Biochemist: The target is a BTB domain-containing protein from Trichonephila inaurata madagascariensis.

Target sequence: MHLNSTRILKENLESLYKENLLCDTNLKTKTGSFPAHKSIHSARSTVFKEMFTHNMKEKNTEYVYMEDLNDDTVQRLLQFIYTATLLDLQWDSACNLYAAADKYEIPSLKSECSSFFKDCSSHYKSL

Starting minibinder sequence: DSEMARALKKVLKLHPRAFFLVMKLLIGFEIEDLEEKGLDPKKAKRLKKLLKKLKAAKTHQESAELLYNYYTKYGSPAEKKFIREVYAIWQAMQ

Modelled complex:
Amino acid sequence: MHLNSTRILKENLESLYKENLLCDTNLKTKTGSFPAHKSIHSARSTVFKEMFTHNMKEKNTEYVYMEDLNDDTVQRLLQFIYTATLLDLQWDSACNLYAAADKYEIPSLKSECSSFFKDCSSHYKSL
Amino acid sequence: DSEMARALKKVLKLHPRAFFLVMKLLIGFEIEDLEEKGLDPKKAKRLKKLLKKLKAAKTHQESAELLYNYYTKYGSPAEKKFIREVYAIWQAMQ
Repeated sequence: MHLNSTRILKENLESLYKENLLCDTNLKTKTGSFPAHKSIHSARSTVFKEMFTHNMKEKNTEYVYMEDLNDDTVQRLLQFIYTATLLDLQWDSACNLYAAADKYEIPSLKSECSSFFKDCSSHYKSL
Repeated sequence: DSEMARALKKVLKLHPRAFFLVMKLLIGFEIEDLEEKGLDPKKAKRLKKLLKKLKAAKTHQESAELLYNYYTKYGSPAEKKFIREVYAIWQAMQ
């Protein structure tokens, strides 16, 4: 009987993210800044884990520059990291998110995007 | 243009790394599908060679050339049209 406890945990984690509570880093795009939690990102991504646990003397972990990603992609990345959900994927959002999952080594997100592409490509025989 | 083809051309313009990653993934799916269905082993073999070269490519220009050369030679009419448009977009970005 884990369903209610799991739902509540996801809702609580989503609350921290949406209310910007206890944030200790910022994800920076060309157009936006997204407060976030080092511990939660490190739990989901080996790249973030490496980044945040190798505490060099530089200030590079207060801001994580993601200028190759648009705001939509970072918002979807955050939603997935905190809640394990993806909503309303289209081809272009899935492509961008797949590249982000590859770059930040988030295997579960890569798998979800691959499943989307596989489902869609089984309905398309050619480009 | 299919929805996929339009989306991929848009992705190329905005995020080239994403475009080339997804092209490799889609080629992998096509190889899987051909082998699972026991269809066209020559095509599966050619696509495997292409995918191996794409994975070894060191630049996006090299990947673009590999895709262009493959699909202009072996592609369906739709694939030839698509890859010529892709390559034109890529060249305009350089």

Structural biologist: All the structures and binding outcomes here are predicted from models of the two proteins together, not measured.

Biochemist: What happens with Met23 to Ile, in the binder's second helix?

Structural biologist: The design ranks about the same. Methionine only grazes the target's Leu127, and isoleucine does likewise, so this marginal contact seems indifferent to which of the two hydrophobic shapes it gets. The starting design stays as the reference.

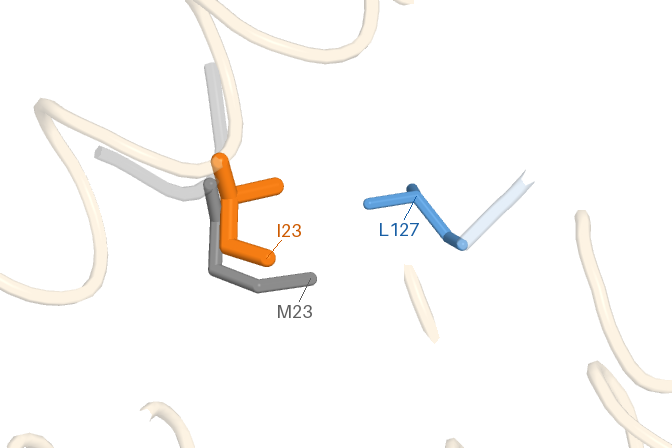
Met23 to Ile beside the target's Leu127, with the old side chain in gray, the new one in orange and target residues in blue. Here and below, any dashes link polar atoms that lie close in one sampled model; the text goes by what most predictions agree on, which may be fewer bonds.

Biochemist: And Leu12 to Met, in the first helix?

Structural biologist: Computed binding is essentially unchanged. Neither side chain makes a lasting contact with the target, so this conservative swap has little to act on. Leu12 stays.

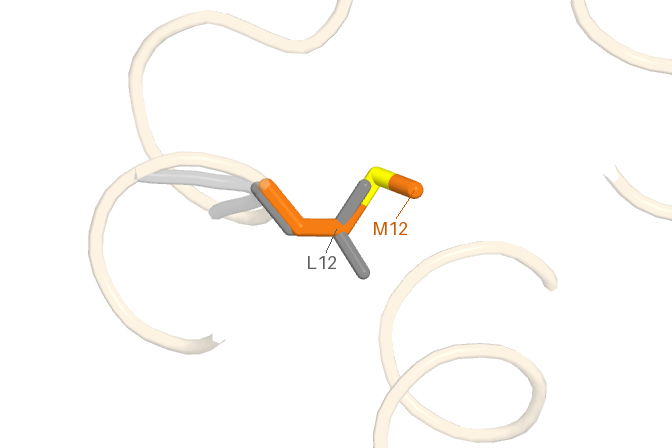
Leu12 to Met, with no target residue near enough to draw.

Biochemist: What about Ala7 to Gly, in the same helix?

Structural biologist: The design ranks far worse. Alanine's methyl group rests against the target's Trp91, which glycine hardly reaches. Nearby, the binder's Glu3 trades Trp91 for the target's Tyr124, while the binder's Leu8 meets Trp91. Losing the methyl probably spoils a close fit, and glycine may also loosen the helix. Ala7 is kept.

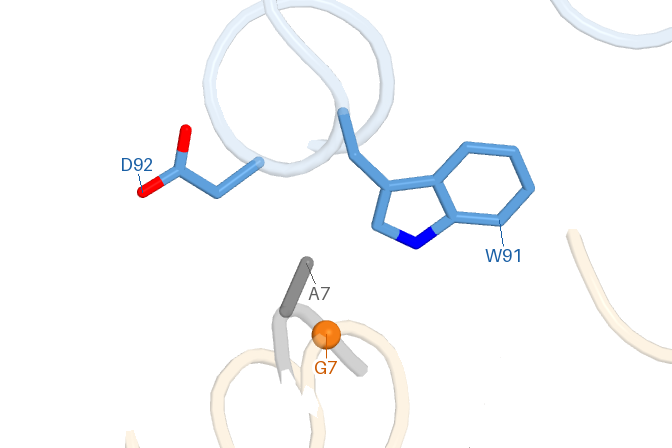
Ala7 to Gly, with the target's Trp91 and Asp92.

Biochemist: How does Val22 to Phe fare, in the second helix?

Structural biologist: Much worse, and the edit is dropped. Valine nestles against the target's Cys95 and Phe117. With phenylalanine, the binder has no reliably predicted placement, so I can't describe new contacts. A plausible inference is that the ring is too big for the space valine fills.

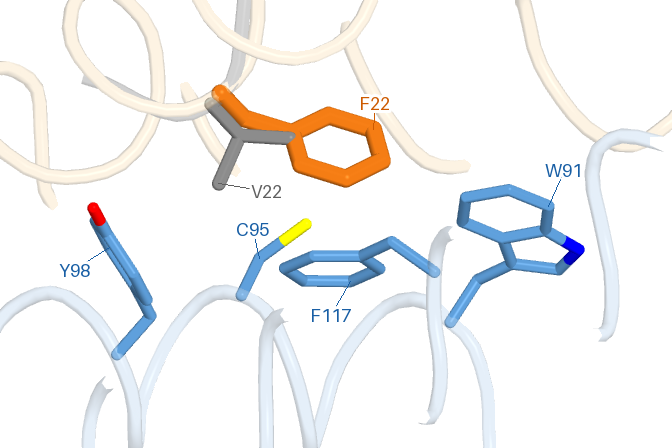
Val22 to Phe, with the target's Trp91, Cys95, Tyr98 and Phe117.

Biochemist: What does Glu79 to Trp do, in the fifth helix?

Structural biologist: The modelled interface improves. Glutamate only skims Ser126 and Leu127 at the end of the target chain. Tryptophan lies against both and forms a hydrogen bond to the Ser126 backbone. Its broad ring can cover a leucine while also offering a hydrogen bond donor, which likely suits this spot better than a carboxylate. The Trp79 design becomes the reference.

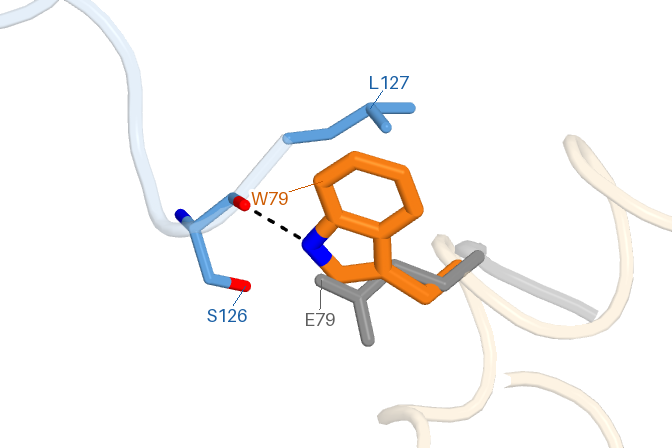
Glu79 to Trp, with the target's Ser126 and Leu127.

Biochemist: On that background, what about Ala7 to Asn?

Structural biologist: Computed binding goes down. Asparagine still meets the target's Trp91, but the surroundings rearrange. The binder's Glu3, Val11 and Val22 lose their respective contacts with the target's Trp91, Asp92 and Cys95, while its Leu8, His15 and Ala18 gain contacts with Trp91, Asn96 and Cys95. Taken with glycine, this suggests a site fitted to a methyl group, so alanine remains.

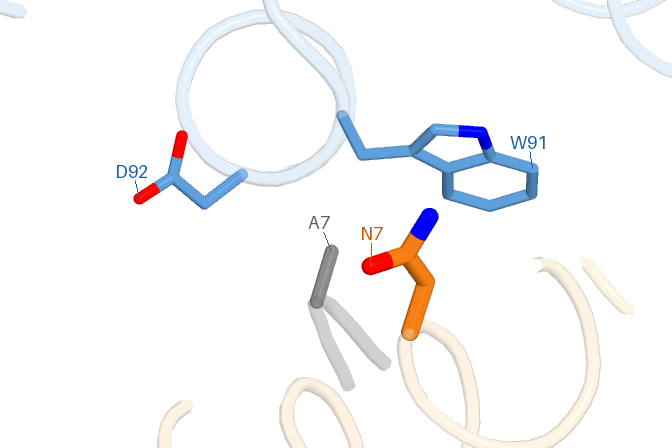
Ala7 to Asn, with the target's Trp91 and Asp92.

Biochemist: And Ser2 to Thr, in the loop at the binder's start?

Structural biologist: Its rank holds about level. Serine touches the target's Tyr124, whereas threonine just brushes the target's Leu127, which the binder's Ala78 now also contacts. These peripheral changes seem to be minor or to cancel, and Ser2 is retained.

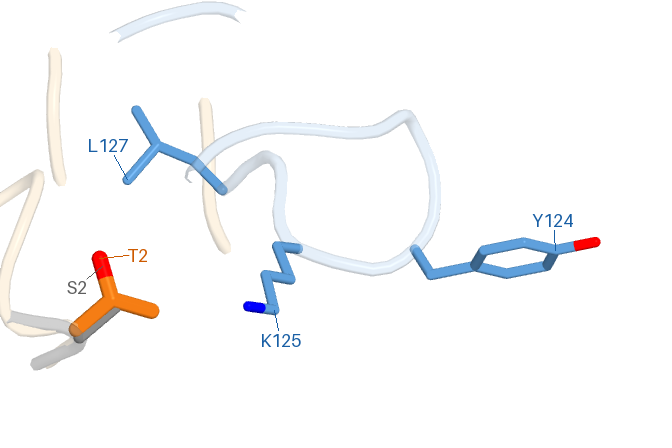
Ser2 to Thr, with the target's Tyr124, Lys125 and Leu127.

Biochemist: What comes of Leu21 to Asp, in the second helix?

Structural biologist: This design ranks better. Leucine contacts the target's Tyr98, Ala99 and Asp102. Aspartate keeps Tyr98 but puts its negative charge near Asp102, normally an unfavorable pairing. Elsewhere, the binder's His15 gains the target's Asp68 and Ala99, and its Ala7 gains Asp92. The binder's Val11 and Val22 lose Asp92 and Cys95, and its Arg17 loses a hydrogen bond to the Ala99 backbone.

The local contacts don't readily explain the gain. Perhaps a polar residue suits this partly charged patch, or the binder settles differently without leucine. Asp21 joins Trp79 in the reference.

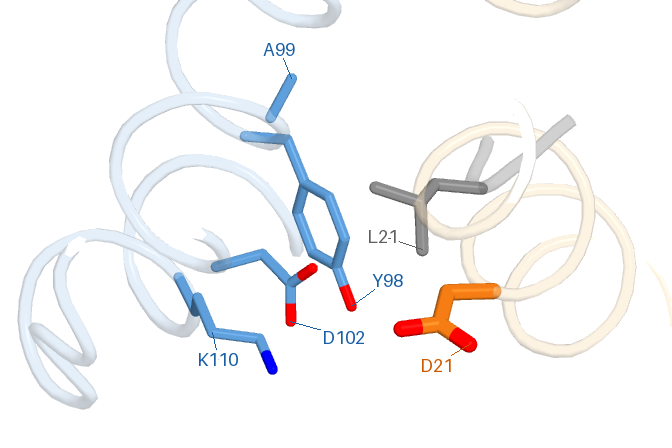
Leu21 to Asp, with the target's Tyr98, Ala99, Asp102 and Lys110.

Biochemist: What if that position changes again, Asp21 to Gln?

Structural biologist: The modelled interface is about as good as before. Glutamine removes the like-charge pairing, stays against the target's Tyr98, and makes hydrogen bonds to Tyr98, Asp102 and Lys110. Meanwhile, the binder's Asp33 loses a salt bridge to the target's Lys125. Since both polar residues do similarly, negative charge is probably not what mattered, and extra hydrogen bonds don't guarantee a gain. The reference keeps Asp21.

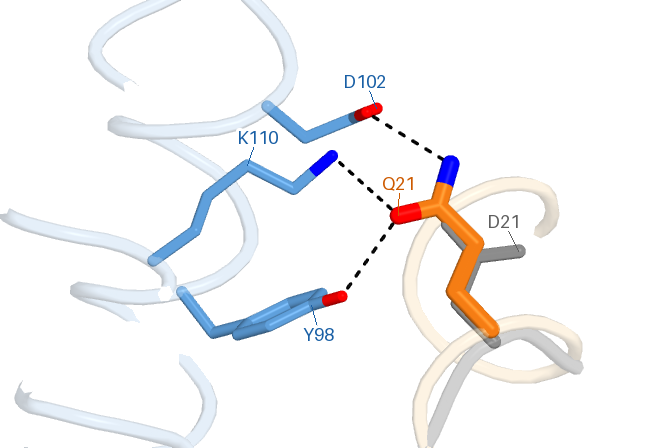
Asp21 to Gln, with the target's Tyr98, Asp102 and Lys110.

Biochemist: How about Phe82 to Glu, in the fifth helix?

Structural biologist: Computed binding hardly moves. Phenylalanine leans on the target's Leu127, glutamate finds no consistent partner, and the binder's Asp33 again loses its bridge to the target's Lys125. The ring looks dispensable, possibly because the binder's Trp79 also covers Leu127. With nothing gained, Phe82 stays.

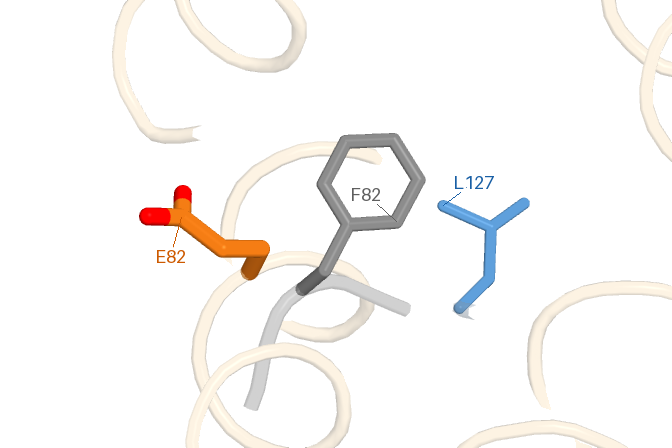
Phe82 to Glu, with the target's Leu127.

Biochemist: And Met4 to Ala, in the first helix?

Structural biologist: The two designs rank about equally. Methionine spans the target's Trp91 and Leu127, while alanine reaches only Trp91. The long side chain's extra reach apparently adds little, and the reference is unchanged.

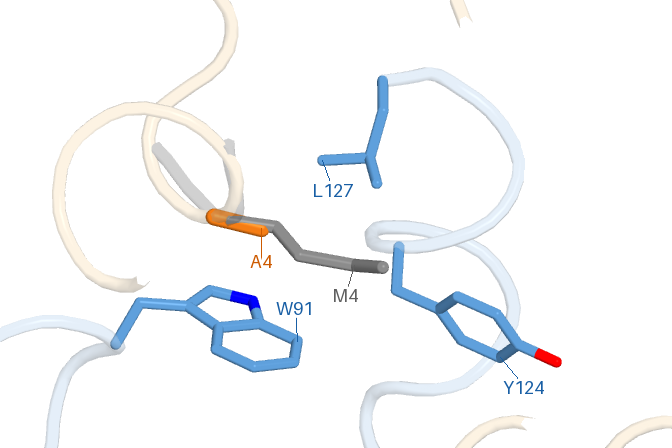
Met4 to Ala, with the target's Trp91, Tyr124 and Leu127.

Biochemist: What about His15 to Ile, in the loop between the first two helices?

Structural biologist: The modelled interface deteriorates sharply. Histidine contacts the target's Asp68 and Ala99, and isoleucine retains only Ala99. A polar imidazole ring is a reasonable neighbor for a carboxylate, whereas a branched hydrocarbon has little to offer it, which may account for the loss. His15 is kept.

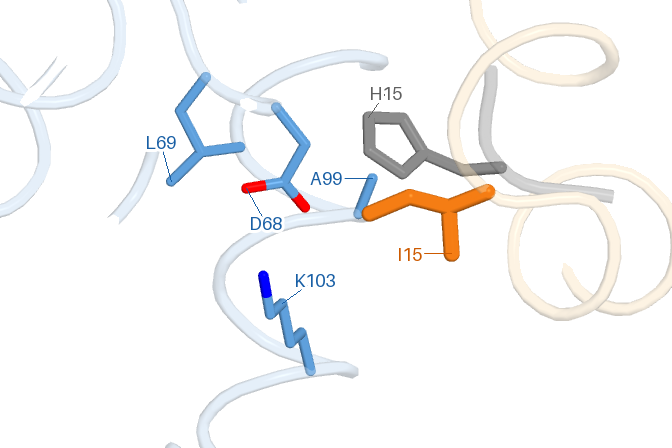
His15 to Ile, with the target's Asp68, Leu69, Ala99 and Lys103.

Biochemist: What does Leu25 to Met give, in the second helix?

Structural biologist: No real change in rank. In the reference, leucine sits against the target's Tyr98. Flexible methionine also reaches the target's Ser114 and Phe117, and the binder's Asp21 gains a hydrogen bond to Tyr98. Either hydrophobic side chain seems adequate, despite the difference in reach. Leu25 remains.

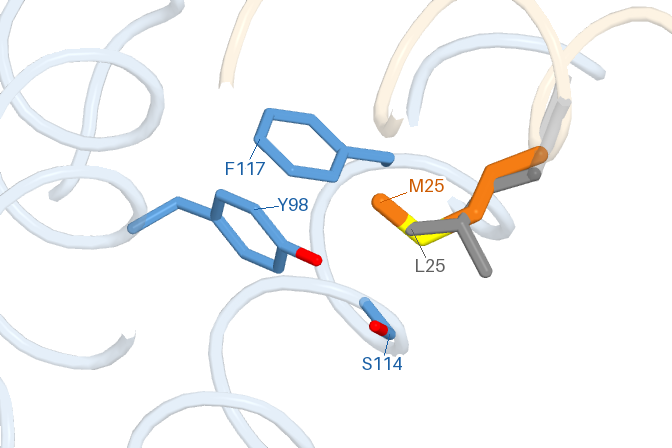
Leu25 to Met, with the target's Tyr98, Ser114 and Phe117.

Biochemist: And Phe29 to Leu, a turn further along?

Structural biologist: Computed binding falls steeply. Both residues contact the target's Phe117 and Lys118, but the binder's Leu25 shifts from Tyr98 to Ser114 and Phe117, and its Glu32 loses a salt bridge to Lys118. The larger, flat ring probably fits the target's phenylalanine and lysine chain better and keeps this stretch of helix in position. The edit isn't carried forward.

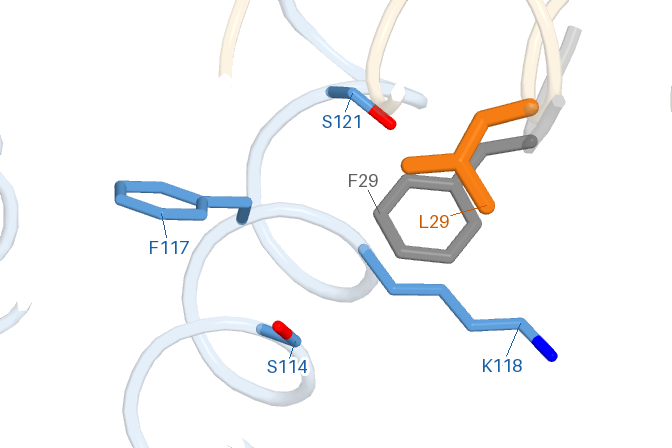
Phe29 to Leu, with the target's Ser114, Phe117, Lys118 and Ser121.

Biochemist: How does Glu3 to Thr do, in the first helix?

Structural biologist: It ranks roughly alongside the reference. Glutamate lies against the target's Trp91, which the shorter threonine scarcely touches, and the binder's Leu26 also loses contact with that ring. These contacts seem to contribute little. Glu3 stays.

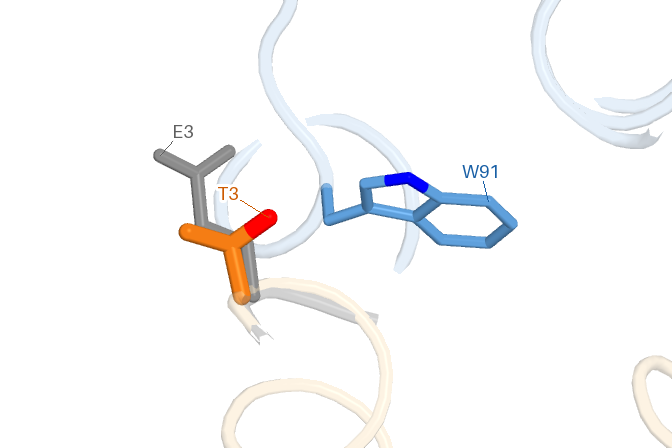
Glu3 to Thr, with the target's Trp91.

Biochemist: What happens with Ala7 to Leu?

Structural biologist: The design ranks much worse. Leucine touches the target's Trp91 and Asp92, just as alanine does. However, the binder's Glu3 loses Trp91, its Lys10 loses a salt bridge to Asp92, and its His15 loses the target's Asp68. The added bulk may push the first helix away. With glycine, asparagine and leucine all ranking lower, the site appears to need something small but more than a hydrogen, and Ala7 stands.

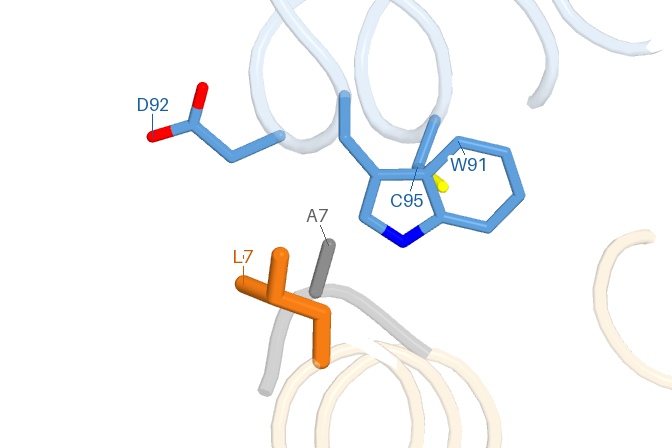
Ala7 to Leu, with the target's Trp91, Asp92 and Cys95.

Biochemist: And His15 to Leu?

Structural biologist: Computed binding drops a long way. Leucine keeps the target's Ala99 and reaches Asp102, but gives up histidine's contact with Asp68. Because leucine branches further from the backbone than isoleucine and still fares poorly, I suspect the missing polar ring more than the branching pattern. Histidine is retained.

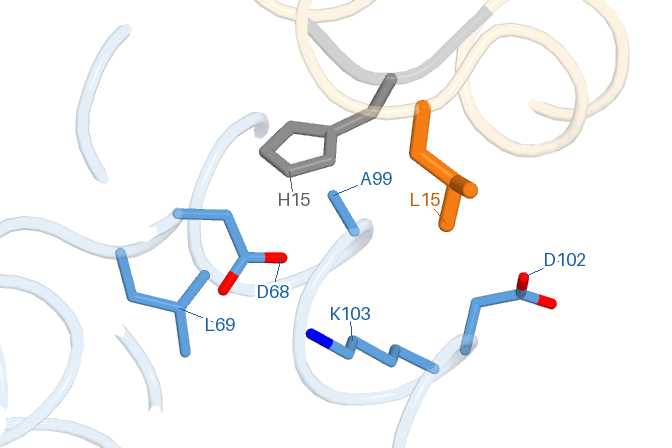
His15 to Leu, with the target's Asp68, Leu69, Ala99, Asp102 and Lys103.

Biochemist: What about His15 to Met?

Structural biologist: The modelled interface deteriorates, though less than with isoleucine or leucine. Methionine contacts the target's Ala99 and Lys103 instead of Asp68 and Ala99, and the binder's Leu26 loses the target's Trp91. Flexibility may soften the penalty, but every hydrophobic replacement loses Asp68, consistent with that contact mattering. His15 remains.

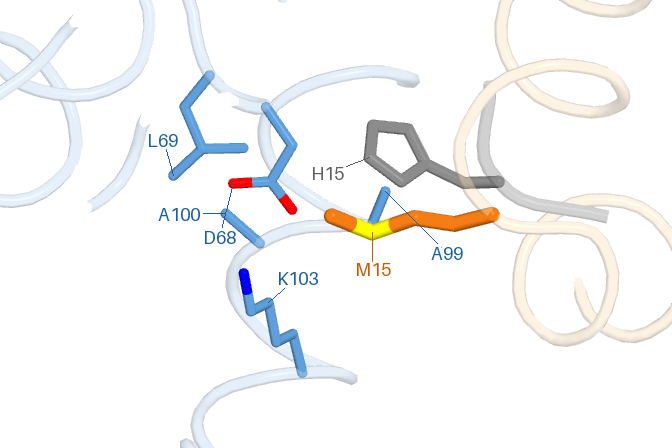
His15 to Met, with the target's Asp68, Leu69, Ala99, Ala100 and Lys103.

Biochemist: Which design is best overall?

Structural biologist: The one combining Glu79 to Trp and Leu21 to Asp. It ranks better than the start, and its interface is confidently predicted. In this model Trp79 still covers the target's Leu127, although the hydrogen bond to Ser126 no longer appears.

Final sequence: DSEMARALKKVLKLHPRAFFDVMKLLIGFEIEDLEEKGLDPKKAKRLKKLLKKLKAAKTHQESAELLYNYYTKYGSPAWKKFIREVYAIWQAMQ

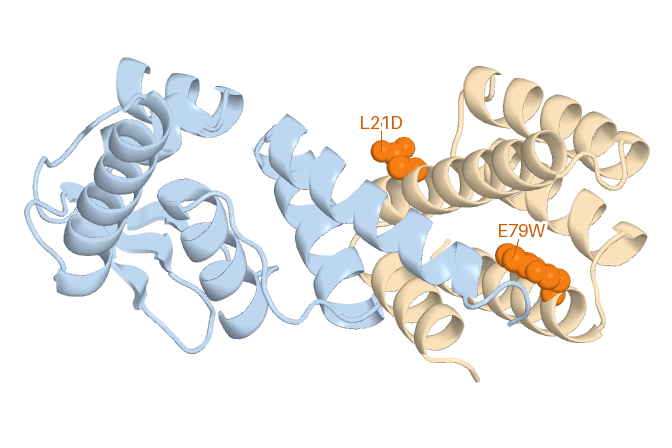
The whole final complex, with the target in pale blue, the binder in pale orange and the side chains that differ from the start as orange spheres.

Biochemist: So what does this target want from a binder?

Structural biologist: The predictions favor a close fit from the binder's first two helices and the loop between them. That means tiny Ala7 against the target's Trp91 and Asp92, polar His15 by Asp68 and Ala99, compact Val22 by Tyr98 and Phe117, and aromatic Phe29 against Phe117 and Lys118. They also favor polar aspartate or glutamine at binder position 21, and tryptophan at 79 over the target's Leu127. Position 25 accepts leucine or methionine.

Salt bridges join the binder's Lys10, Arg17 and Glu32 to the target's Asp92, Asp102 and Lys118, though no edit tests them directly. Binder positions 2, 3, 4, 12, 23 and 82 tolerate the replacements tried. For predicted binding, the things to avoid are glycine or added bulk at 7, aliphatic side chains at 15, a large ring at 22, and giving up the ring at 29.